The target was a bacterial DUF1579 domain-containing protein.

Target sequence: MNDPRDLSGVWYGRYFAISWGVPENGFIAHLEEEGGVVTGTITEPDDTGTADIRRAFADGSRSGSALEFTKQYDPTGPLAHSVAYVGTVSDDGTEVTGEWRFSGYHGSFVMNREIFRAEELDEEAAVDEDLVIELDEPQPDR

Starting minibinder sequence: PTIEELKIDIRLLTRLLKRQLRHGPEKLAIIEEIQREATRARTKEEHKMVLNEAFRFLLRWRPR

Computed backbone of the complex, before any changes:
């Protein structure tokens, strides 16, 4: 890995509105970057009081520390608009901070990534398989 | 999102939460319960509920 600011990976973020009383929201972004083009998916909790999950798609570009992307909500969900994001990638590539804009509204966001080692993910999956084996009991037919 | 995508995000988010909370046994127990709920979830709607719960916990307990 020769560019620490390459955005490929999993990012954990939050965004905030300037309007007082608007709650912040969180998101997970799975980003890929190639040739300065940034694409990916974003997952957010629904903030209207349901237990639903909103999906959006990221599409944009990075040049040096400068990141720009559009977050386009999946139109099959309750939202169908897009939000413009402009941010700065930290020198070590672990943090992006910036602003978002939509329809006369704006606010800020931050996202960070942590690198999970493959060993850690494999351990979690193996434990799940072991638990299934230990708890595997035949269901009675009736 | 697919069930597999939801499961991956739940796993990632709960591991992040455990790392950020470090030595808070009360908070750790809540995260571990969310992880148990994830292993019992069957439908897409159930996985959405678990992921939403993990997000609510993240937003409530800001590490920074």
């Amino acid at each position: 890995m020769n560019d620490p600011r390459d955005l490929s990976g999993v990012w954990y973020g939050r965004y905030f509105a300037i309007s007082w009383g608007v709650p912040e929201n969180g998101f997970i972004a799975h980003l890929e970057e190639e040739g300065g083009v940034v694409t990916g998916t974003i997952t957010e909790p629904d903030d209207t009081g349901t237990a639903d999950i909103r999906r959006a798609f990221a599409d944009g570009s990075r040049s040096g520390s400068a990141l720009e992307f559009t977050k386009q909500y999946d139109p099959t969900g309750p939202l169908a608009h897009s939000v413009a994001y402009v941010g700065t990638v930290s020198d070590d590539g672990t943090e992006v901070t910036g602003e978002w804009r939509f329809s006369g509204y704006h606010g800020s966001f931050v996202m960070n990534r942590e690198i999970f080692r493959a060993e850690e993910l494999d351990e979690e999956a193996a434990v799940d398989e072991d638990l299934v084996i230990e708890l595997d009991e035949p269901q009675p037919d009736r | 999102p697919t069930i597999e995508e939801l499961k991956i995000d739940i796993r990632l988010l709960t591991r992040l939460l455990k790392r950020q909370l470090r030595h808070g046994p009360e908070k750790l127990a809540i995260i571990e319960e969310i992880q148990r709920e994830a292993t019992r979830a069957r439908t897409k709607e159930e996985h959405k509920m678990v992921l939403n719960e993990a997000f609510r916990f993240l937003l409530r307990w800001r590490p920074r």

Every structure and binding outcome here was computed rather than measured.

The first variant put asparagine in place of Asp9 on the binder's first helix, with tyrosine in place of Asn52 and isoleucine in place of Phe55 on its third. Compared with the starting design, our initial reference, it was predicted to reduce affinity greatly. Asn9 kept the hydrogen bonds to target His30 and Thr43 but lost Ile28, and Tyr52 gave up a hydrogen bond to the backbone of target Asp52. Ile55 no longer reached target Phe27, Ile28 or Ile53, and the binder shifted. Losing the broad phenylalanine ring may have mattered, though its effect was not isolated.

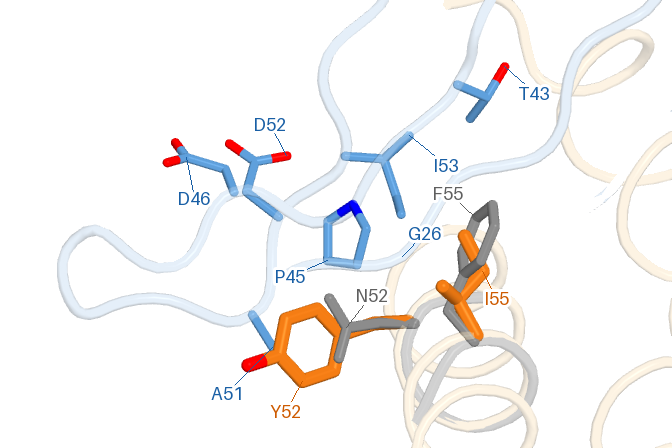
Isoleucine in place of Phe55 and tyrosine in place of Asn52 near target Gly26, Pro45 and Ala51, with the old binder overlaid on the new pose, old side chains gray, new ones orange and target residues blue. Throughout, dashed lines are the polar contacts of just the one model drawn; the text counts only contacts that most of the models share.

Next came tyrosine in place of Leu16 in the binder's first helix, which strengthened predicted binding. Leucine had touched target Tyr12 and Glu114; in a shifted pose, tyrosine kept only Tyr12. Pairing aromatic rings may have suited this surface better. This variant became the reference.

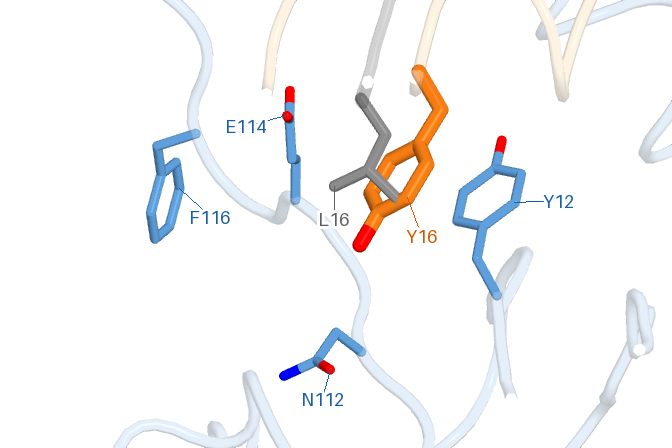
Tyrosine in place of Leu16, with target Tyr12 and Glu114.

For valine in place of the binder's new Tyr16, the prediction was that binding went sharply down. Valine still met target Tyr12, but the binder moved, losing its links from Glu5 to target Arg55, Leu6 to target Ile53 and Asp9 to target Thr43. Perhaps so short a side chain reached Tyr12 only by displacing the helix. Tyr16 stayed.

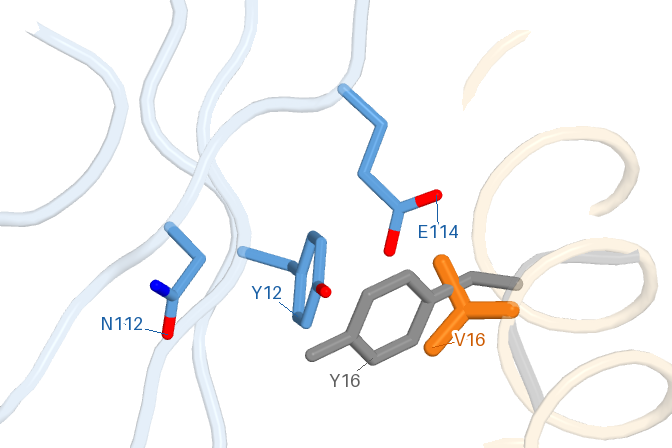
Valine in place of Tyr16, with target Tyr12, Asn112 and Glu114.

Lysine in place of Glu4, early in the binder's first helix, seemed neutral for modelled binding. Glutamate had no stable partner, and lysine's new contact with target Leu135 apparently added little. The reference stood.

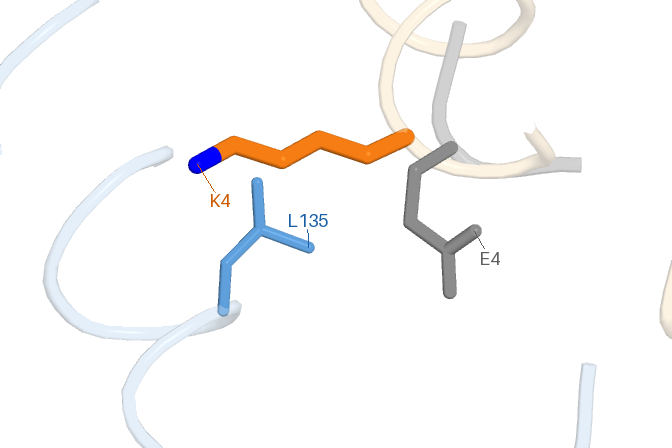
Lysine in place of Glu4, with target Leu135.

Phenylalanine in place of Leu6, asparagine in place of Ile8 and valine in place of Asn52 were together predicted to preserve the reference's affinity. On the binder's first helix, Phe6 still rested against target Ile53, and Asn8 only grazed target His30. On the third, Val52 exchanged hydrogen bonds to the target backbone for nonpolar contact with target Ala51 and Ile53. None was kept.

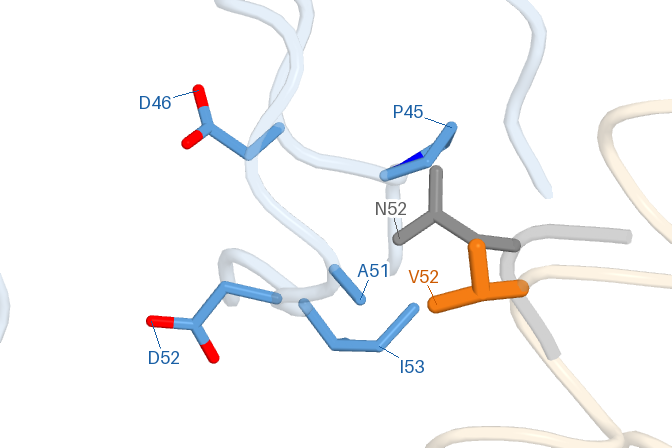
Valine in place of Asn52, with target Ala51, Asp52 and Ile53.

Further along the binder's first helix, tyrosine in place of Arg19 left predicted binding as it was. The salt bridge to target Glu114 disappeared, but the ring lay against both that residue and target Phe116, possibly an even trade. Arg19 remained.

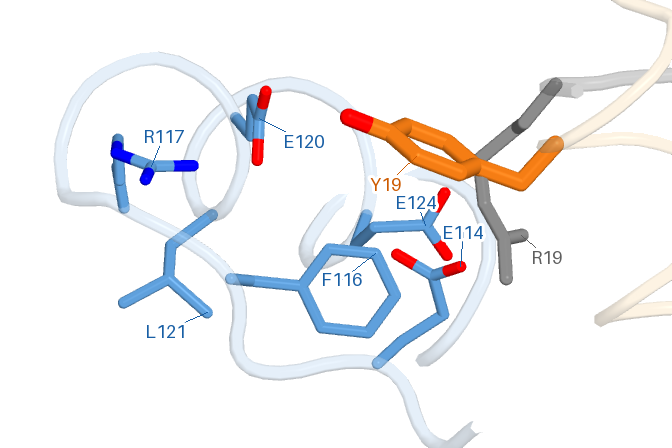
Tyrosine in place of Arg19, with target Glu114 and Phe116.

For aspartate in place of Glu5, on the same helix, computed binding was flat. The shorter acid still formed the salt bridge with target Arg55, suggesting some latitude in reach. The reference kept glutamate.

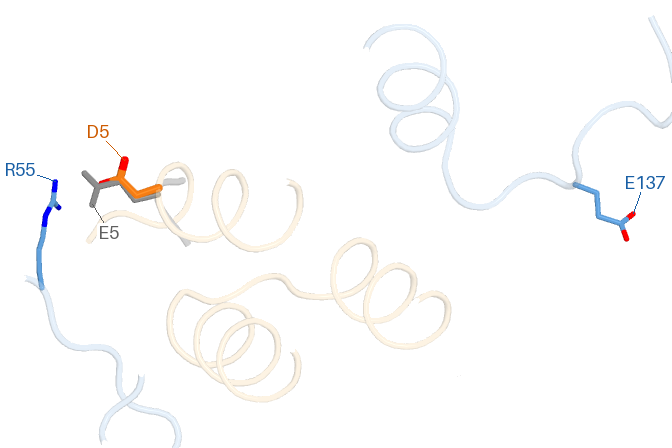
Aspartate in place of Glu5, with target Arg55 and Glu137.

Histidine in place of the binder's Asn52 appeared to make no difference to predicted binding and was set aside. The pose shifted, and hydrogen bonds to the backbone of target Ala51 and Asp52 gave way to ring contacts with Pro45 and Ala51. Again those bonds looked replaceable.

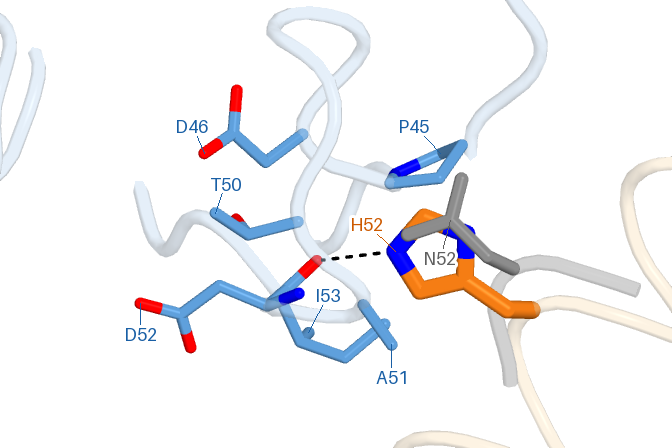
Histidine in place of Asn52, with target Pro45, Ala51 and Asp52.

Tyrosine in place of Leu58, on the binder's third helix, was predicted to enhance affinity over the reference. Leucine had only brushed target Gly13, Arg14 and Gly26. Tyrosine settled along the target strand from Tyr12 to Arg14, hydrogen bonding to the Gly13 backbone, while the backbones of binder Tyr58 and Trp61 bonded to target Arg14. Glycine leaves a strand's surface open, which probably gave room for a large ring with a polar tip. This became the reference, carrying Tyr16 and Tyr58.

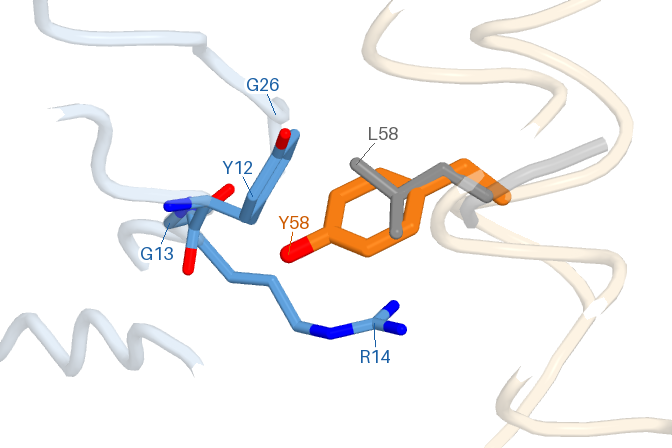
Tyrosine in place of Leu58, with target Tyr12, Gly13 and Arg14.

A combined variant, with aspartate in place of Glu5, valine in place of Lys44 and leucine in place of Asn52 in the binder, left expected binding unchanged. Asp5 held the salt bridge to target Arg55, and position 44, on the third helix, had no lasting contact before or after. Leu52 traded hydrogen bonds for packing against target Pro45 and Ala51 through Ile53. None was carried forward.

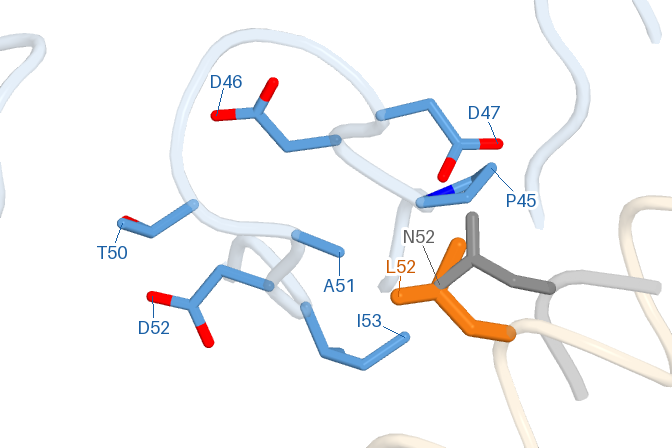
Leucine in place of Asn52, with target Pro45, Ala51, Asp52 and Ile53.

The call for lysine in place of Thr39, on the binder's second helix, was no change in predicted binding. Neither side chain engaged the target consistently in this comparison, and threonine stayed.

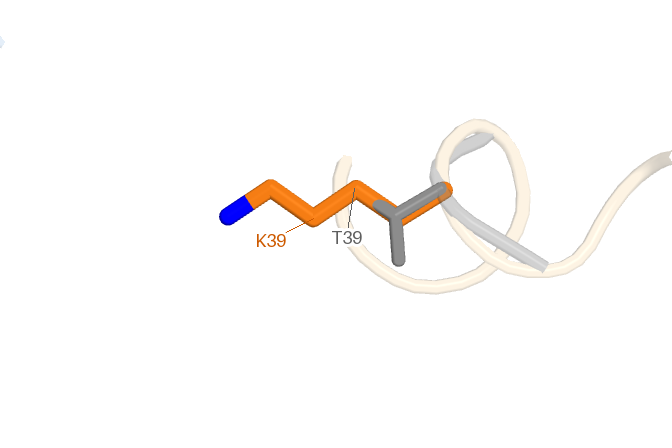
Lysine in place of Thr39, with the old binder overlaid on the new pose and no target residue near enough to draw.

Valine in place of Tyr16, now in a binder carrying Tyr58, seemed to hurt modelled binding. In this reference Tyr16 touched target Tyr12 and Glu114, whereas valine reached only Tyr12. The pose moved, and binder Arg19 and Gln20 also lost contacts with target Glu114. Once more, the larger ring apparently helped seat the helix, and it was retained.

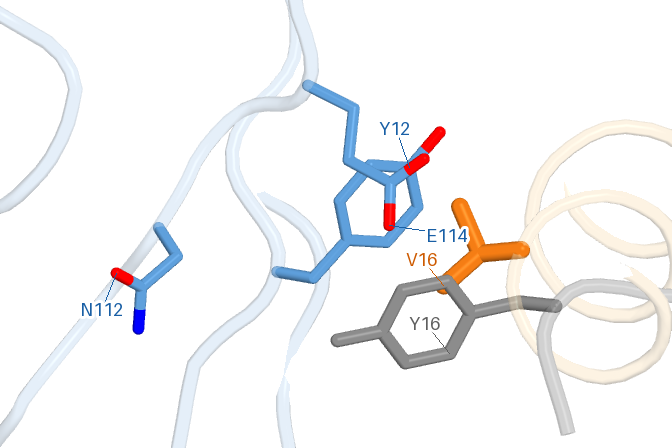
Valine in place of Tyr16, with target Tyr12 and Glu114.

Histidine in place of the binder's Ile8 was predicted to match the reference in affinity. Both side chains merely skimmed target His30, as one would expect at a tolerant edge of the interface. Ile8 remained.

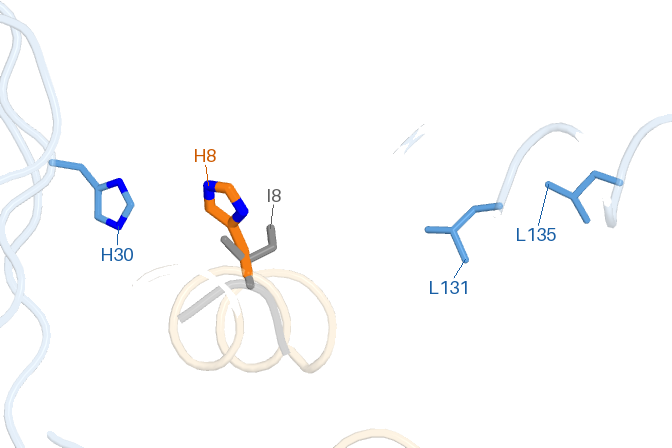
Histidine in place of Ile8, with target His30, Leu131 and Leu135.

One turn earlier in the binder, histidine in place of Glu4 left computed binding where it was. Neither residue found a regular partner on the target, and the substitution was dropped.

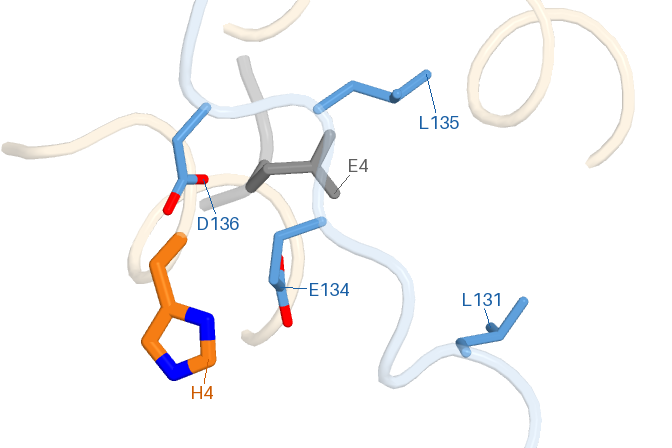
Histidine in place of Glu4, with target Leu131, Glu134 and Leu135.

With methionine in place of the binder's Glu5, predicted binding came out level. Methionine lay against target Arg55 where glutamate had formed a salt bridge. Arginine offers a hydrocarbon stem as well as a charge, which may explain why either served. Glu5 stayed.

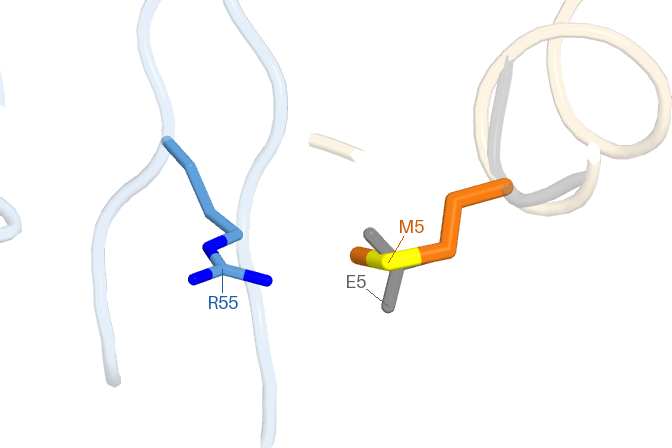
Methionine in place of Glu5 beside target Arg55, with the old binder overlaid on the new pose.

Valine in place of Lys48 and tyrosine in place of Leu51 on the binder's third helix, with glycine in place of Arg62 in the loop beyond, seemed to help predicted binding. Val48 lost the salt bridge to target Asp52, but binder Lys44 took it over as the pose shifted. Leu51 had touched only target Ile53; Tyr51 also reached Thr43, Glu44 and Pro45, hydrogen bonding to the Thr43 side chain and the backbones of Thr43 and Glu44.

Binder Arg62 had lacked a stable contact in the reference, whereas the backbones of Gly62 and Pro63 now bonded to target Arg14, perhaps helped by glycine's flexibility. All three substitutions entered the new reference, although this comparison could not divide the credit.

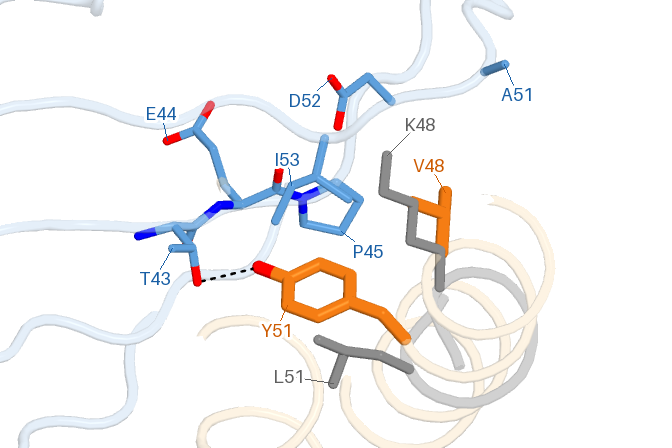
Tyrosine in place of Leu51 and valine in place of Lys48, with target Thr43, Glu44, Asp52 and Ile53.

Putting leucine back in place of the binder's Tyr51 was predicted to preserve affinity relative to that reference. The tyrosine's hydrogen bonds vanished, leaving only contact with target Ile53. Meanwhile binder Leu13 regained target Ile28, and binder Asn52 bonded to the backbone of target Asp52, possibly compensating. Tyr51 stayed, but for all its contacts it appeared dispensable.

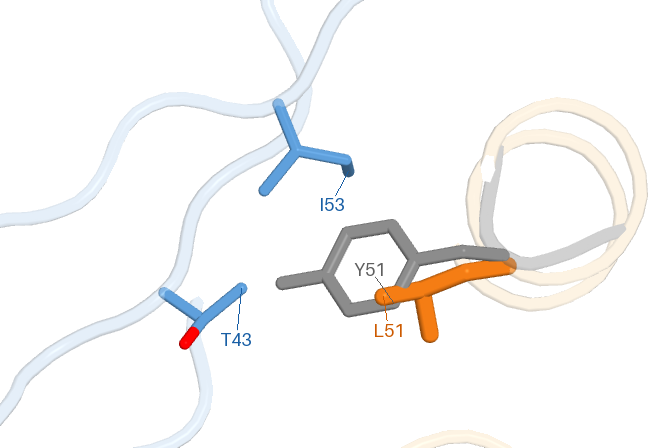
Leucine in place of Tyr51 near target Thr43 and Ile53, with the old binder overlaid on the new pose.

Another reversal, lysine in place of Val48 in the binder, left modelled binding about the same. In a shifted pose, Lys48 reclaimed the salt bridge to target Asp52 from binder Lys44 and still touched target Ile53. Val48 was retained. Together the reversals pointed toward Gly62 as the source of the earlier gain, though it was never tested alone.

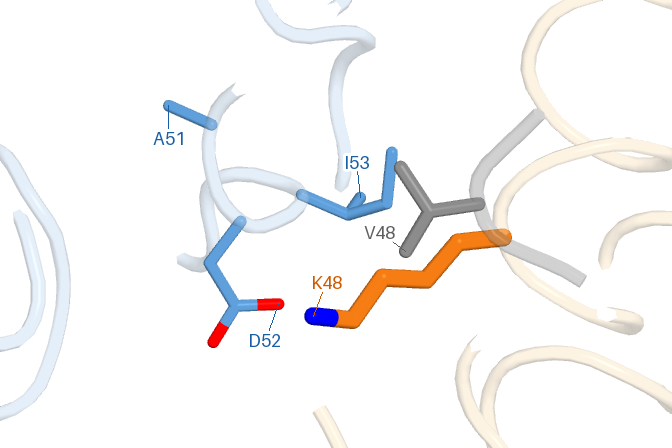
Lysine in place of Val48, with target Asp52 and Ile53.

For aspartate in place of Gly24, in the loop after the binder's first helix, the prediction was flat binding. Neither residue made lasting contact with the target, and the reference was unchanged.

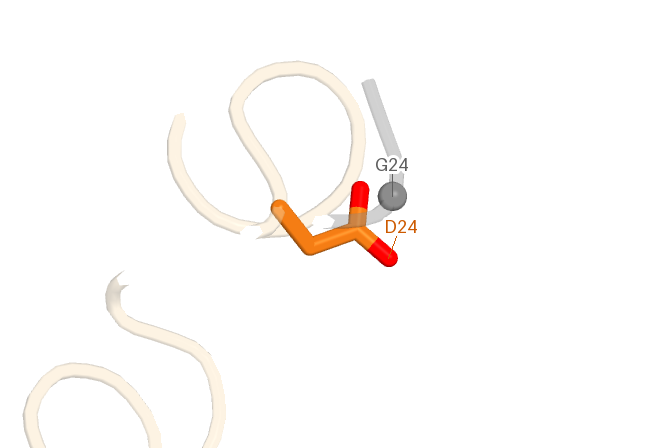
Aspartate in place of Gly24, with no target residue near enough to draw.

The best design overall therefore carried Tyr16, Val48, Tyr51, Tyr58 and Gly62. Its predicted binding was far better than that of the starting design, and its interface was modelled with confidence.

Final sequence: PTIEELKIDIRLLTRYLKRQLRHGPEKLAIIEEIQREATRARTKEEHVMVYNEAFRFYLRWGPR

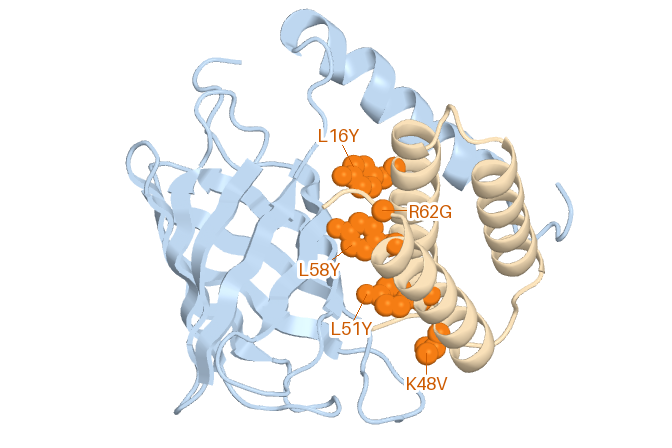
The whole final complex, with the target pale blue, the binder pale orange and side chains that differ from the start as orange spheres.

So what did this target want from a binder? The predictions most clearly favored tyrosine at binder position 16, against target Tyr12, and at 58, along target Gly13 and Arg14. Each outperformed leucine as a single substitution. More tentatively, they favored glycine at binder position 62, in a loop offering its backbone to target Arg14.

The best design also kept Phe55 spread over target Gly26, Phe27, Ile28 and Pro45, and Asp9 bonded to target His30 and Thr43. A broad ring and a small acid looked the safer choices there, although they were only ever changed together, alongside position 52.

Elsewhere the predictions were permissive. Binder position 5 accepted either acid or methionine beside target Arg55. Around target Ile53, binder position 48 accepted lysine or valine, 51 leucine or tyrosine, and 52 several polar and nonpolar side chains. The substitutions tried at 4, 8, 19, 24 and 39 offered no advantage. What the predictions disfavored was shrinking binder position 16 to valine, or disturbing positions 9, 52 and 55 at once.